The target is a transcriptional regulator from Actinomycetes, or possibly one domain of it. The binding site spans a helical surface and the strands beside it, and the binder is a 121-residue nanobody. All structures and outcomes here are computed predictions that no experiment has checked.

Target sequence: MRLGILVILAEIPECAFATMRDELHLSDGNLNRHVQVLVDAGLVDVTKGYEGKRPRTWLKLTPNGRRALKAELRTLEELTNRLRSVGLEP

Starting nanobody: QVQLVESGGGLVQAGGSLRLSCAASGFTVISYSMRWYRQAPGKEREWVAAIAAGDGTTYYADSVKGRFTISRDNAKNTVYLQMNSLKPEDTAVYYCNVFKLYSNPDVFDYWGQGTQVTVSA

Here is the predicted structure of the unmutated complex.
Amino acid sequence: MRLGILVILAEIPECAFATMRDELHLSDGNLNRHVQVLVDAGLVDVTKGYEGKRPRTWLKLTPNGRRALKAELRTLEELTNRLRSVGLEP
Amino acid sequence: QVQLVESGGGLVQAGGSLRLSCAASGFTVISYSMRWYRQAPGKEREWVAAIAAGDGTTYYADSVKGRFTISRDNAKNTVYLQMNSLKPEDTAVYYCNVFKLYSNPDVFDYWGQGTQVTVSA
């Protein structure tokens, strides 16, 4: 789920691909597909680096990705407020 | 070898247009994400536009939507950025980039040398 990727990247500013995969219980291929769409949309950057001597692929939220996540959270807050006014609040 | 060569930059007055080209070799542009970035002096590099591998879905930064168009010519293995209604804040070095994240998650990620665009008031 692509929103879940953005949320994790807000918490872990530079997250290894393998860490994200394990957190979301996804296969490499499934995560790859979601990440590629997020990269094409300008929301996520991918870089190569190292963790010790091991090569790692890292995921990072872009400024556009941060703005998109904030906008989605604002929408969810608005929906929660509407449901509160009709008695469907948590 | 992978090579990206940008061209088409120059000096233009505000309100004008330019078309940037990115000639690619060493890979087929239809098979990869092709992106344009720009970097103004003293600023971080900024994503501008992308065209997705395969179906060619296009994406734009909010600051350029409606003014810039990314496209590709698969026969010439070239990507374009048509820039209309140019503003002084569009002044930057424009970079072409090719990108793909493989399922083993290795990364194909190469950059051109850039082409200068200057928009005068």

Residues are numbered sequentially along each chain, without an antibody numbering scheme. Initially, the binder's S33, W47, A50 and Y59 meet the target between Q36 and G42, while its third binding loop, CDR3, reaches across target F17, N32, K48 and T57. Each mutant is built on the running best and compared with it.

## Mutant 1: positions 100 and 105

Applied to this binder, K to F at position 100 and P to N at position 105 are predicted to be very detrimental to binding. In CDR3, K100 only grazes target Q36, whereas P105 rests against target F17 and T57 and hydrogen-bonds to T57 through its backbone. The mutant cannot be placed reliably, so the cause is unclear.

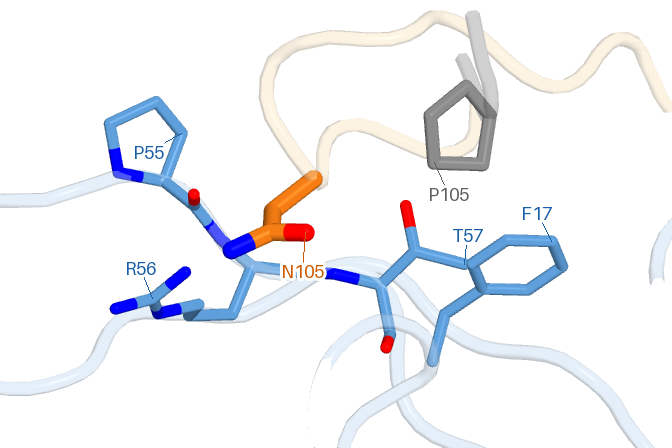
P to N at binder position 105, overlaid on the earlier pose, with the old side chain gray, the new one orange and target F17, P55, R56 and T57 blue. Only one of the repeated predictions is pictured each time, with dashes for its possible hydrogen bonds; only those that persist from model to model count as bonds in the text.

## Mutant 2: positions 50 and 102

The thing to know about A to S at position 50 and Y to N at position 102 is that they strengthen the predicted interaction. In CDR2, serine keeps alanine's contact with target D40 and adds a hydrogen bond to its backbone, a plausible source of the gain. Binder residue 102 keeps its backbone bond to target N32, though P105 no longer nestles against target T57. Both replacements carry forward.

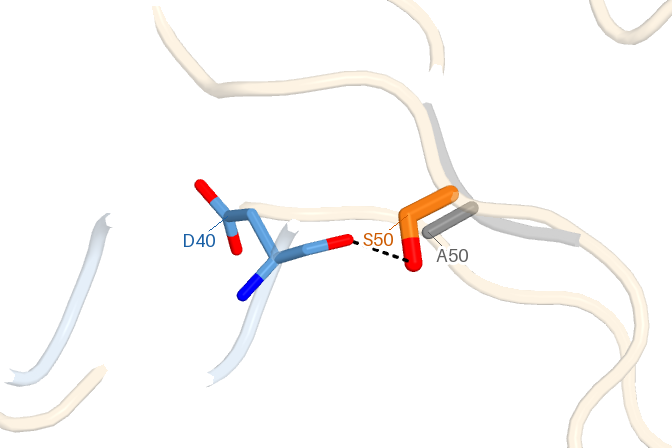
A to S at binder position 50, beside target D40.

## Mutant 3: positions 104 and 105

Our model estimates that N to M at position 104 and P to I at position 105 leave binding about the same. N104 has no steady partner, while methionine touches target F17 and bonds to T57 backbone to backbone. Isoleucine trades proline's hydrogen bond to T57 for contact with target P55. The gains and losses may cancel, and the running best stays.

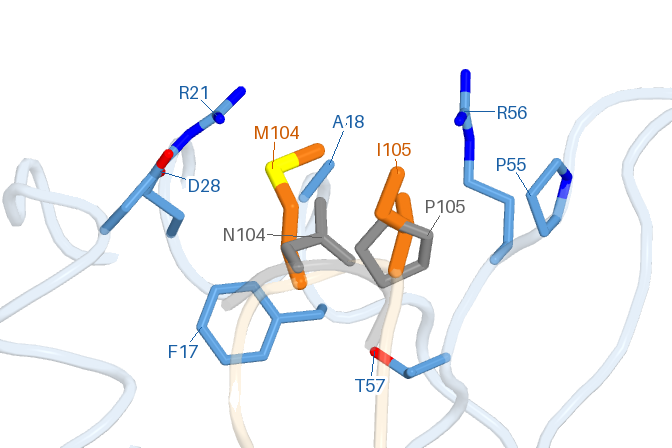
N to M at binder position 104 and P to I at 105, near target F17, P55 and T57.

## Mutant 4: positions 59 and 101

Next come Y to T at position 59 and L to I at position 101. Predicted verdict: a large loss. Y59 in CDR2 covers target D40 and A41, and L101 in CDR3 sits among target F17, N32 and V35. No dependable pose emerges, perhaps because threonine is too short or isoleucine branches too near the backbone.

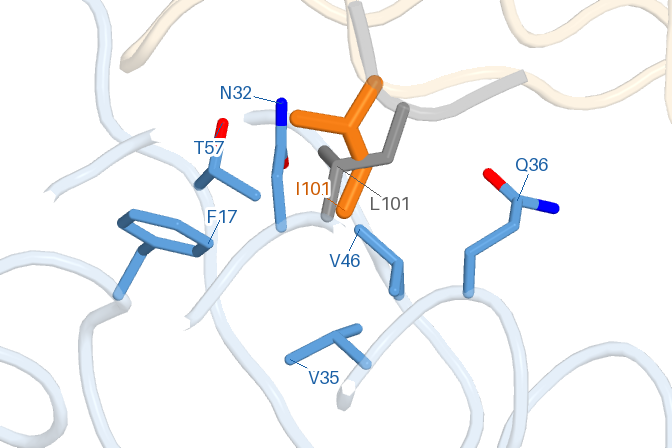
L to I at binder position 101, among target F17, N32, V35 and Q36.

## Mutant 5: positions 52 and 103

A to W at position 52 and S to P at position 103 are predicted to harm binding severely. A52 only brushes target D40, as S103 does target N32, yet the mutant has no convincing placement. Tryptophan may be too bulky for CDR2, or proline may distort CDR3.

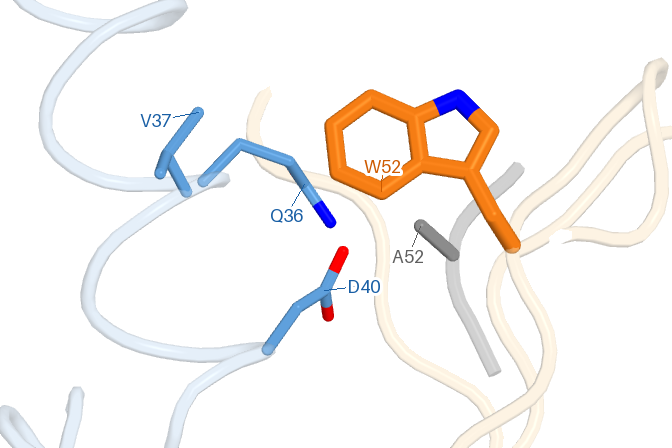
A to W at binder position 52, near target Q36, V37 and D40.

## Mutant 6: positions 33 and 106

The point about S to F at position 33 and D to N at position 106 is that they greatly weaken the modelled interaction. S33 in CDR1 hydrogen-bonds to target Q36 and D40, and D106 forms a salt bridge with target K48. The pair removes a hydroxyl and a negative charge, and either loss could explain why no reliable complex appears.

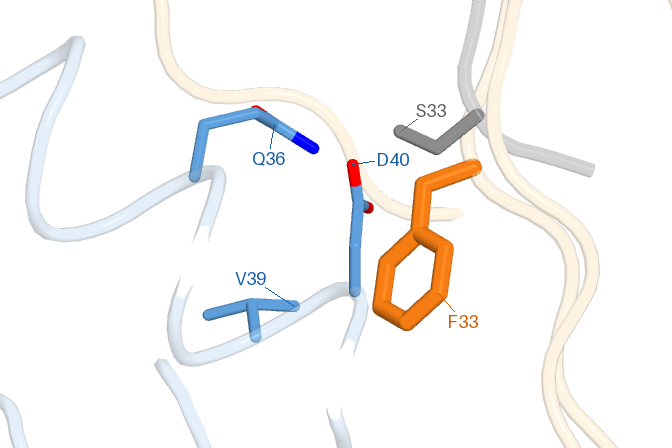
S to F at binder position 33, beside target Q36, V39 and D40.

## Mutant 7: positions 52 and 99

Our model estimates that A to W at position 52 and F to M at position 99 sharply diminish binding. The F99 ring lies against target Q36, V39 and V46, a largely hydrophobic patch that flexible methionine may fill less well. The pose is uncertain, however, as in mutant 5, so the shared tryptophan is also a suspect.

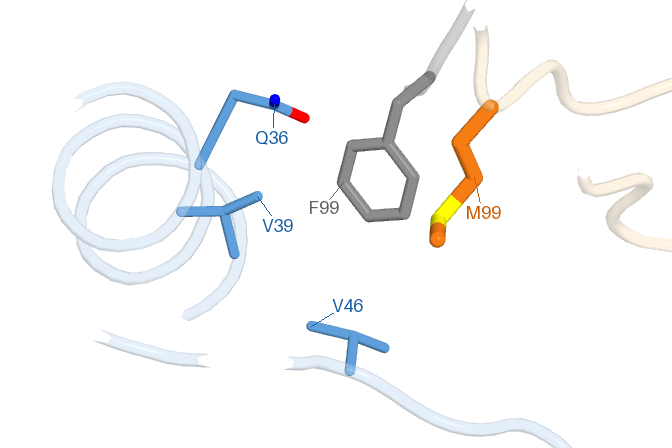
F to M at binder position 99, overlaid on the earlier pose, with target Q36, V39 and V46.

## Mutant 8: positions 104 and 105

Now take N to A at position 104 and P to Y at position 105. Predicted verdict: a gain. Unlike asparagine, alanine meets target F17 and pairs its backbone with that of T57. Tyrosine gives up proline's bond to T57 and leans on target P55. Binder L101 also reaches T57, while N102 loses its bond to target N32.

Mutant 3 makes similar contacts at 104 and 105 without benefit, so the difference may lie in side-chain fit or in the added L101 contact. Both replacements join the running best.

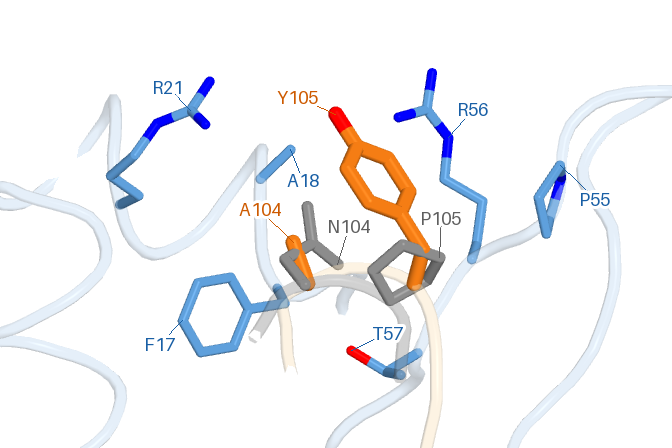
N to A at binder position 104 and P to Y at 105, near target F17, P55 and T57.

## Mutant 9: positions 101 and 103

In this binder, L to K at position 101 and S to E at position 103 are predicted to be highly detrimental. Lysine hydrogen-bonds to target N32 but loses leucine's contacts with V35 and T57, and binder A104 loses its backbone pairing with T57. Residue 103 stays peripheral. A charge in leucine's partly hydrophobic niche is a likely problem.

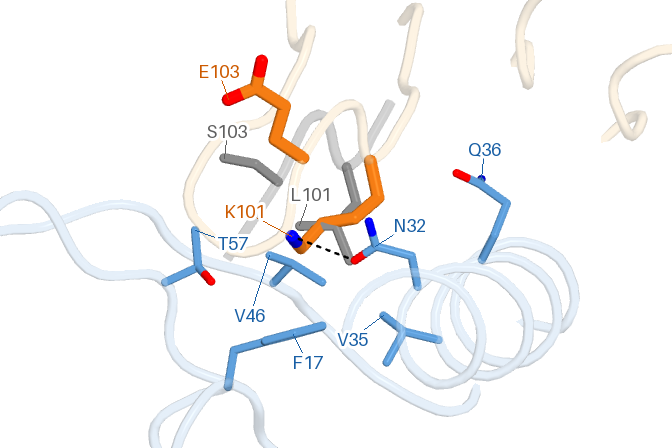
L to K at binder position 101 and S to E at 103, near target F17, N32, V35 and T57.

## Mutant 10: positions 50 and 106

What matters about S to D at position 50 and D to Y at position 106 is that they drastically weaken predicted binding. No trustworthy pose results. Aspartate would put a negative charge beside target D40, where serine makes a hydrogen bond, and tyrosine cannot keep the salt bridge to target K48.

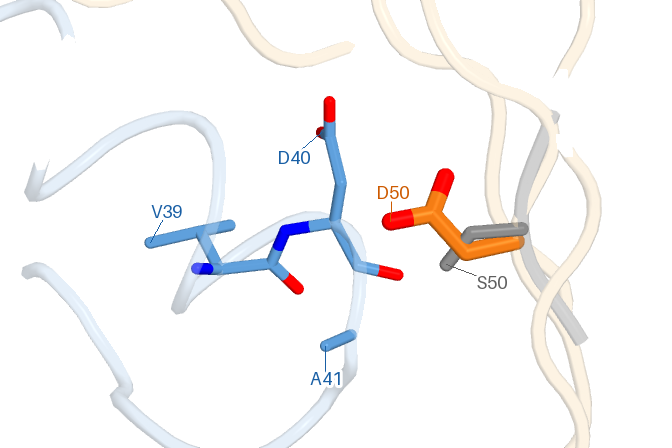
S to D at binder position 50, beside target V39, D40 and A41.

## Mutant 11: positions 33 and 59

Our model estimates that S to T at position 33 and Y to H at position 59 reduce binding. Threonine preserves the hydrogen bonds to target Q36 and D40. Histidine still covers target D40 and A41, and even bonds to the D40 backbone. Apart from binder L101 slipping off target T57, the contacts do not explain the decline.

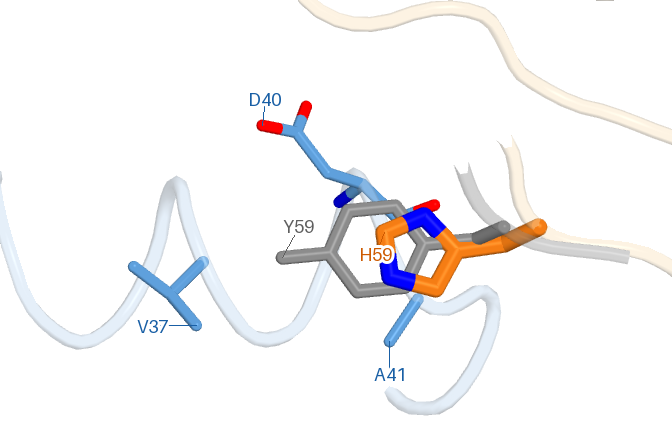
Y to H at binder position 59, near target V37, D40 and A41.

## Mutant 12: positions 102 and 106

Consider N to G at position 102 and D to G at position 106. Predicted verdict: a loss. Residue 102 skims target N32 either way, but the salt bridge to target K48 disappears. Binder V107 now touches K48, and L101 leaves target T57. The missing charge may be responsible, though glycines could also loosen the loop.

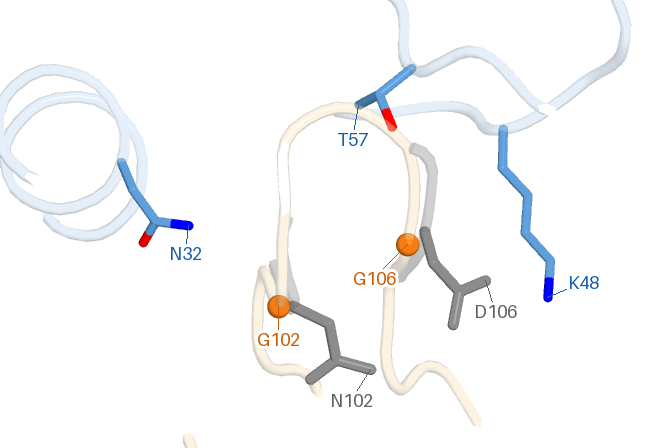
N to G at binder position 102 and D to G at 106, with target N32, K48 and T57.

## Mutant 13: positions 101 and 105

L to P at position 101 and Y to N at position 105 are predicted to damage binding badly. Proline touches target N32 and Q36 but loses leucine's backbone bonds to them, along with its reach to F17, V35 and T57. Asparagine still meets target P55, which points toward the proline, with its constrained backbone and missing amide hydrogen. New contacts elsewhere with target V39 and T57 do not compensate.

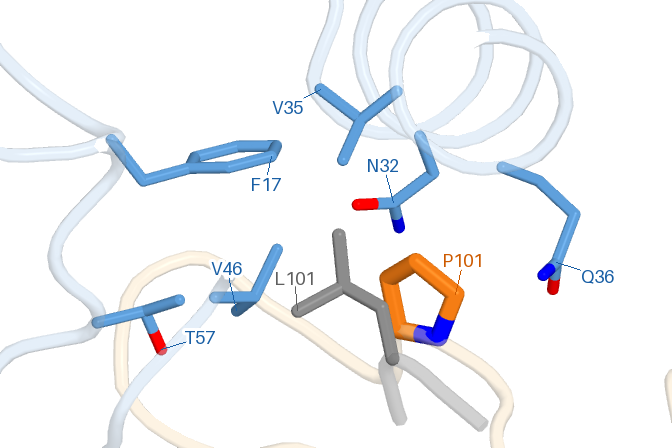
L to P at binder position 101, among target F17, N32, V35 and Q36.

## Mutant 14: positions 50 and 100

The thing to know about S to R at position 50 and K to Q at position 100 is that they make the predicted interaction far weaker. The mutant's placement is unresolved. Since K100 hardly engages target Q36, the likelier cause is arginine crowding serine's place against target D40, despite the complementary charge.

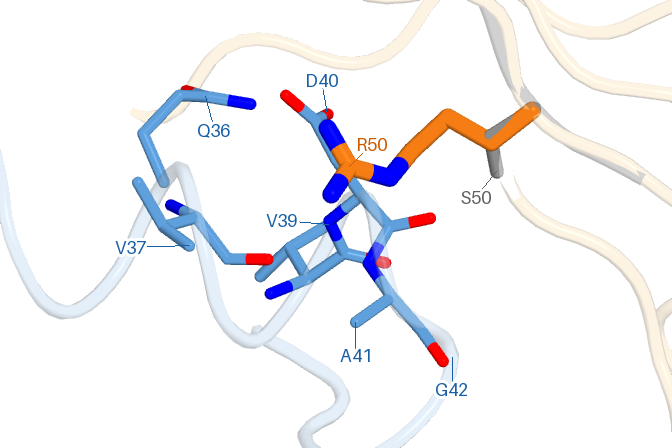
S to R at binder position 50, overlaid on the earlier pose, near target V39, D40 and A41.

## Mutant 15: positions 59 and 105

Our model estimates that Y to F at position 59 and Y to P at position 105 diminish binding. Phenylalanine keeps the contacts with target D40 and A41. Proline touches target P55 and R56 and regains its bond to T57, but binder A104 loses its backbone pairing there. L101 also loses contact with target T57 and its bond to N32, which binder N102 picks up. Proline seems to favor a less suitable loop shape.

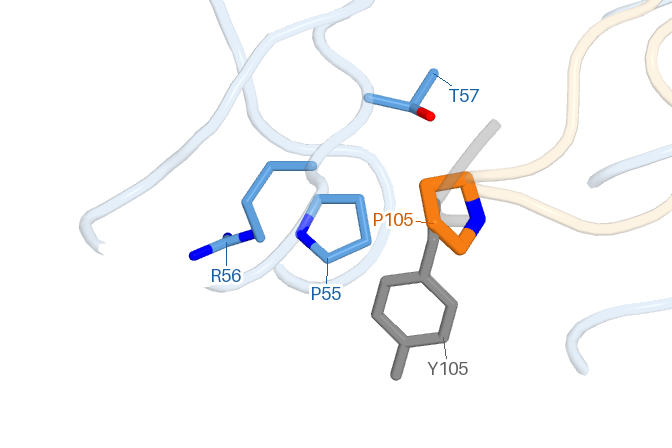
Y to P at binder position 105, beside target P55, R56 and T57.

## Mutant 16: positions 101 and 103

Here we have L to Y at position 101 and S to R at position 103. Predicted verdict: a loss. Tyrosine trades target V35 for V46 and drops the backbone bonds to N32 and Q36, while binder A104 loses its backbone pairing with target T57. Residue 103 remains marginal, suggesting that the larger ring displaces the loop.

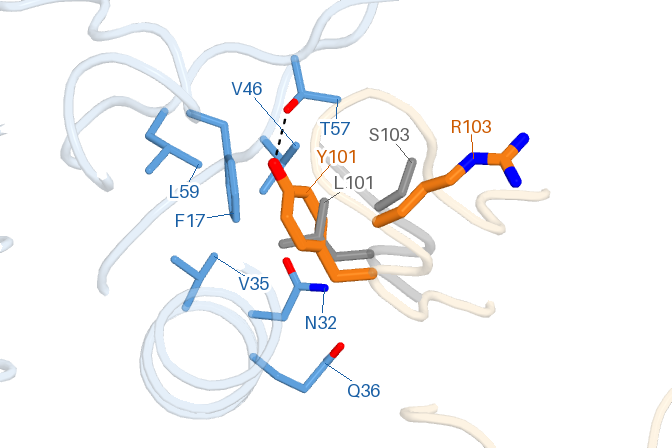
L to Y at binder position 101 and S to R at 103, near target F17, N32, V46 and T57.

## Mutant 17: positions 50 and 104

Applied together, S to A at position 50 and A to D at position 104 are predicted to be very detrimental to binding. Aspartate adds a salt bridge to target R56 and further hydrogen bonds to T57. However, A50 loses the bond to target D40, D106 loses its bridge to target K48, and L101 leaves target T57. These losses apparently outweigh the attractive new contacts.

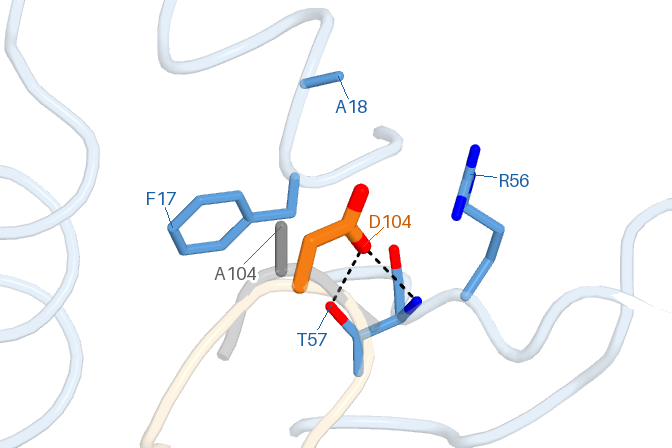
A to D at binder position 104, with target F17, A18, R56 and T57.

## What this target wants

The overall best is mutant 8, which carries S50, N102, A104 and Y105. It is predicted to bind far better than the start, with moderate confidence in its interface.

Final sequence: QVQLVESGGGLVQAGGSLRLSCAASGFTVISYSMRWYRQAPGKEREWVASIAAGDGTTYYADSVKGRFTISRDNAKNTVYLQMNSLKPEDTAVYYCNVFKLNSAYDVFDYWGQGTQVTVSA

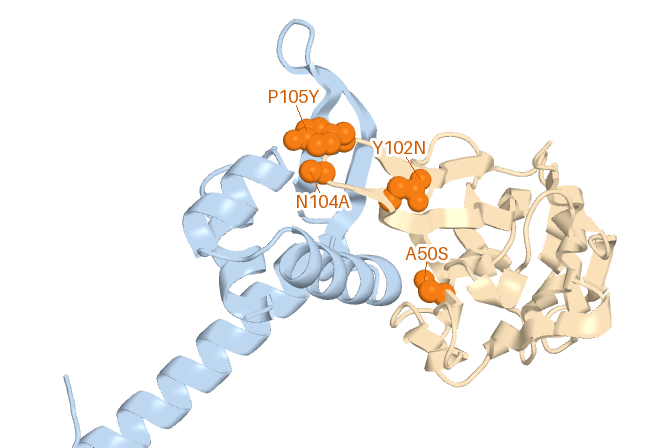
The final complex, with the target pale blue, the binder pale orange and side chains that differ from the start as orange spheres.

Because replacements come in pairs, preferences at single positions are inferences. Around target Q36 to G42, the predictions favor small hydroxyl side chains at binder positions 33 and 50, alongside aromatic W47 (never varied), Y59 and F99. In CDR3, they favor leucine at 101 against target F17 and V35, and alanine at 104, its backbone paired with target T57. Tyrosine at 105 suits target P55, and aspartate at 106 complements target K48.

The predictions argue against bulk at binder positions 33 and 52, charge at 50, proline at 105 and every tested substitute for L101 or D106. They also disfavor gaining new contacts at the expense of those already holding CDR3 against the target.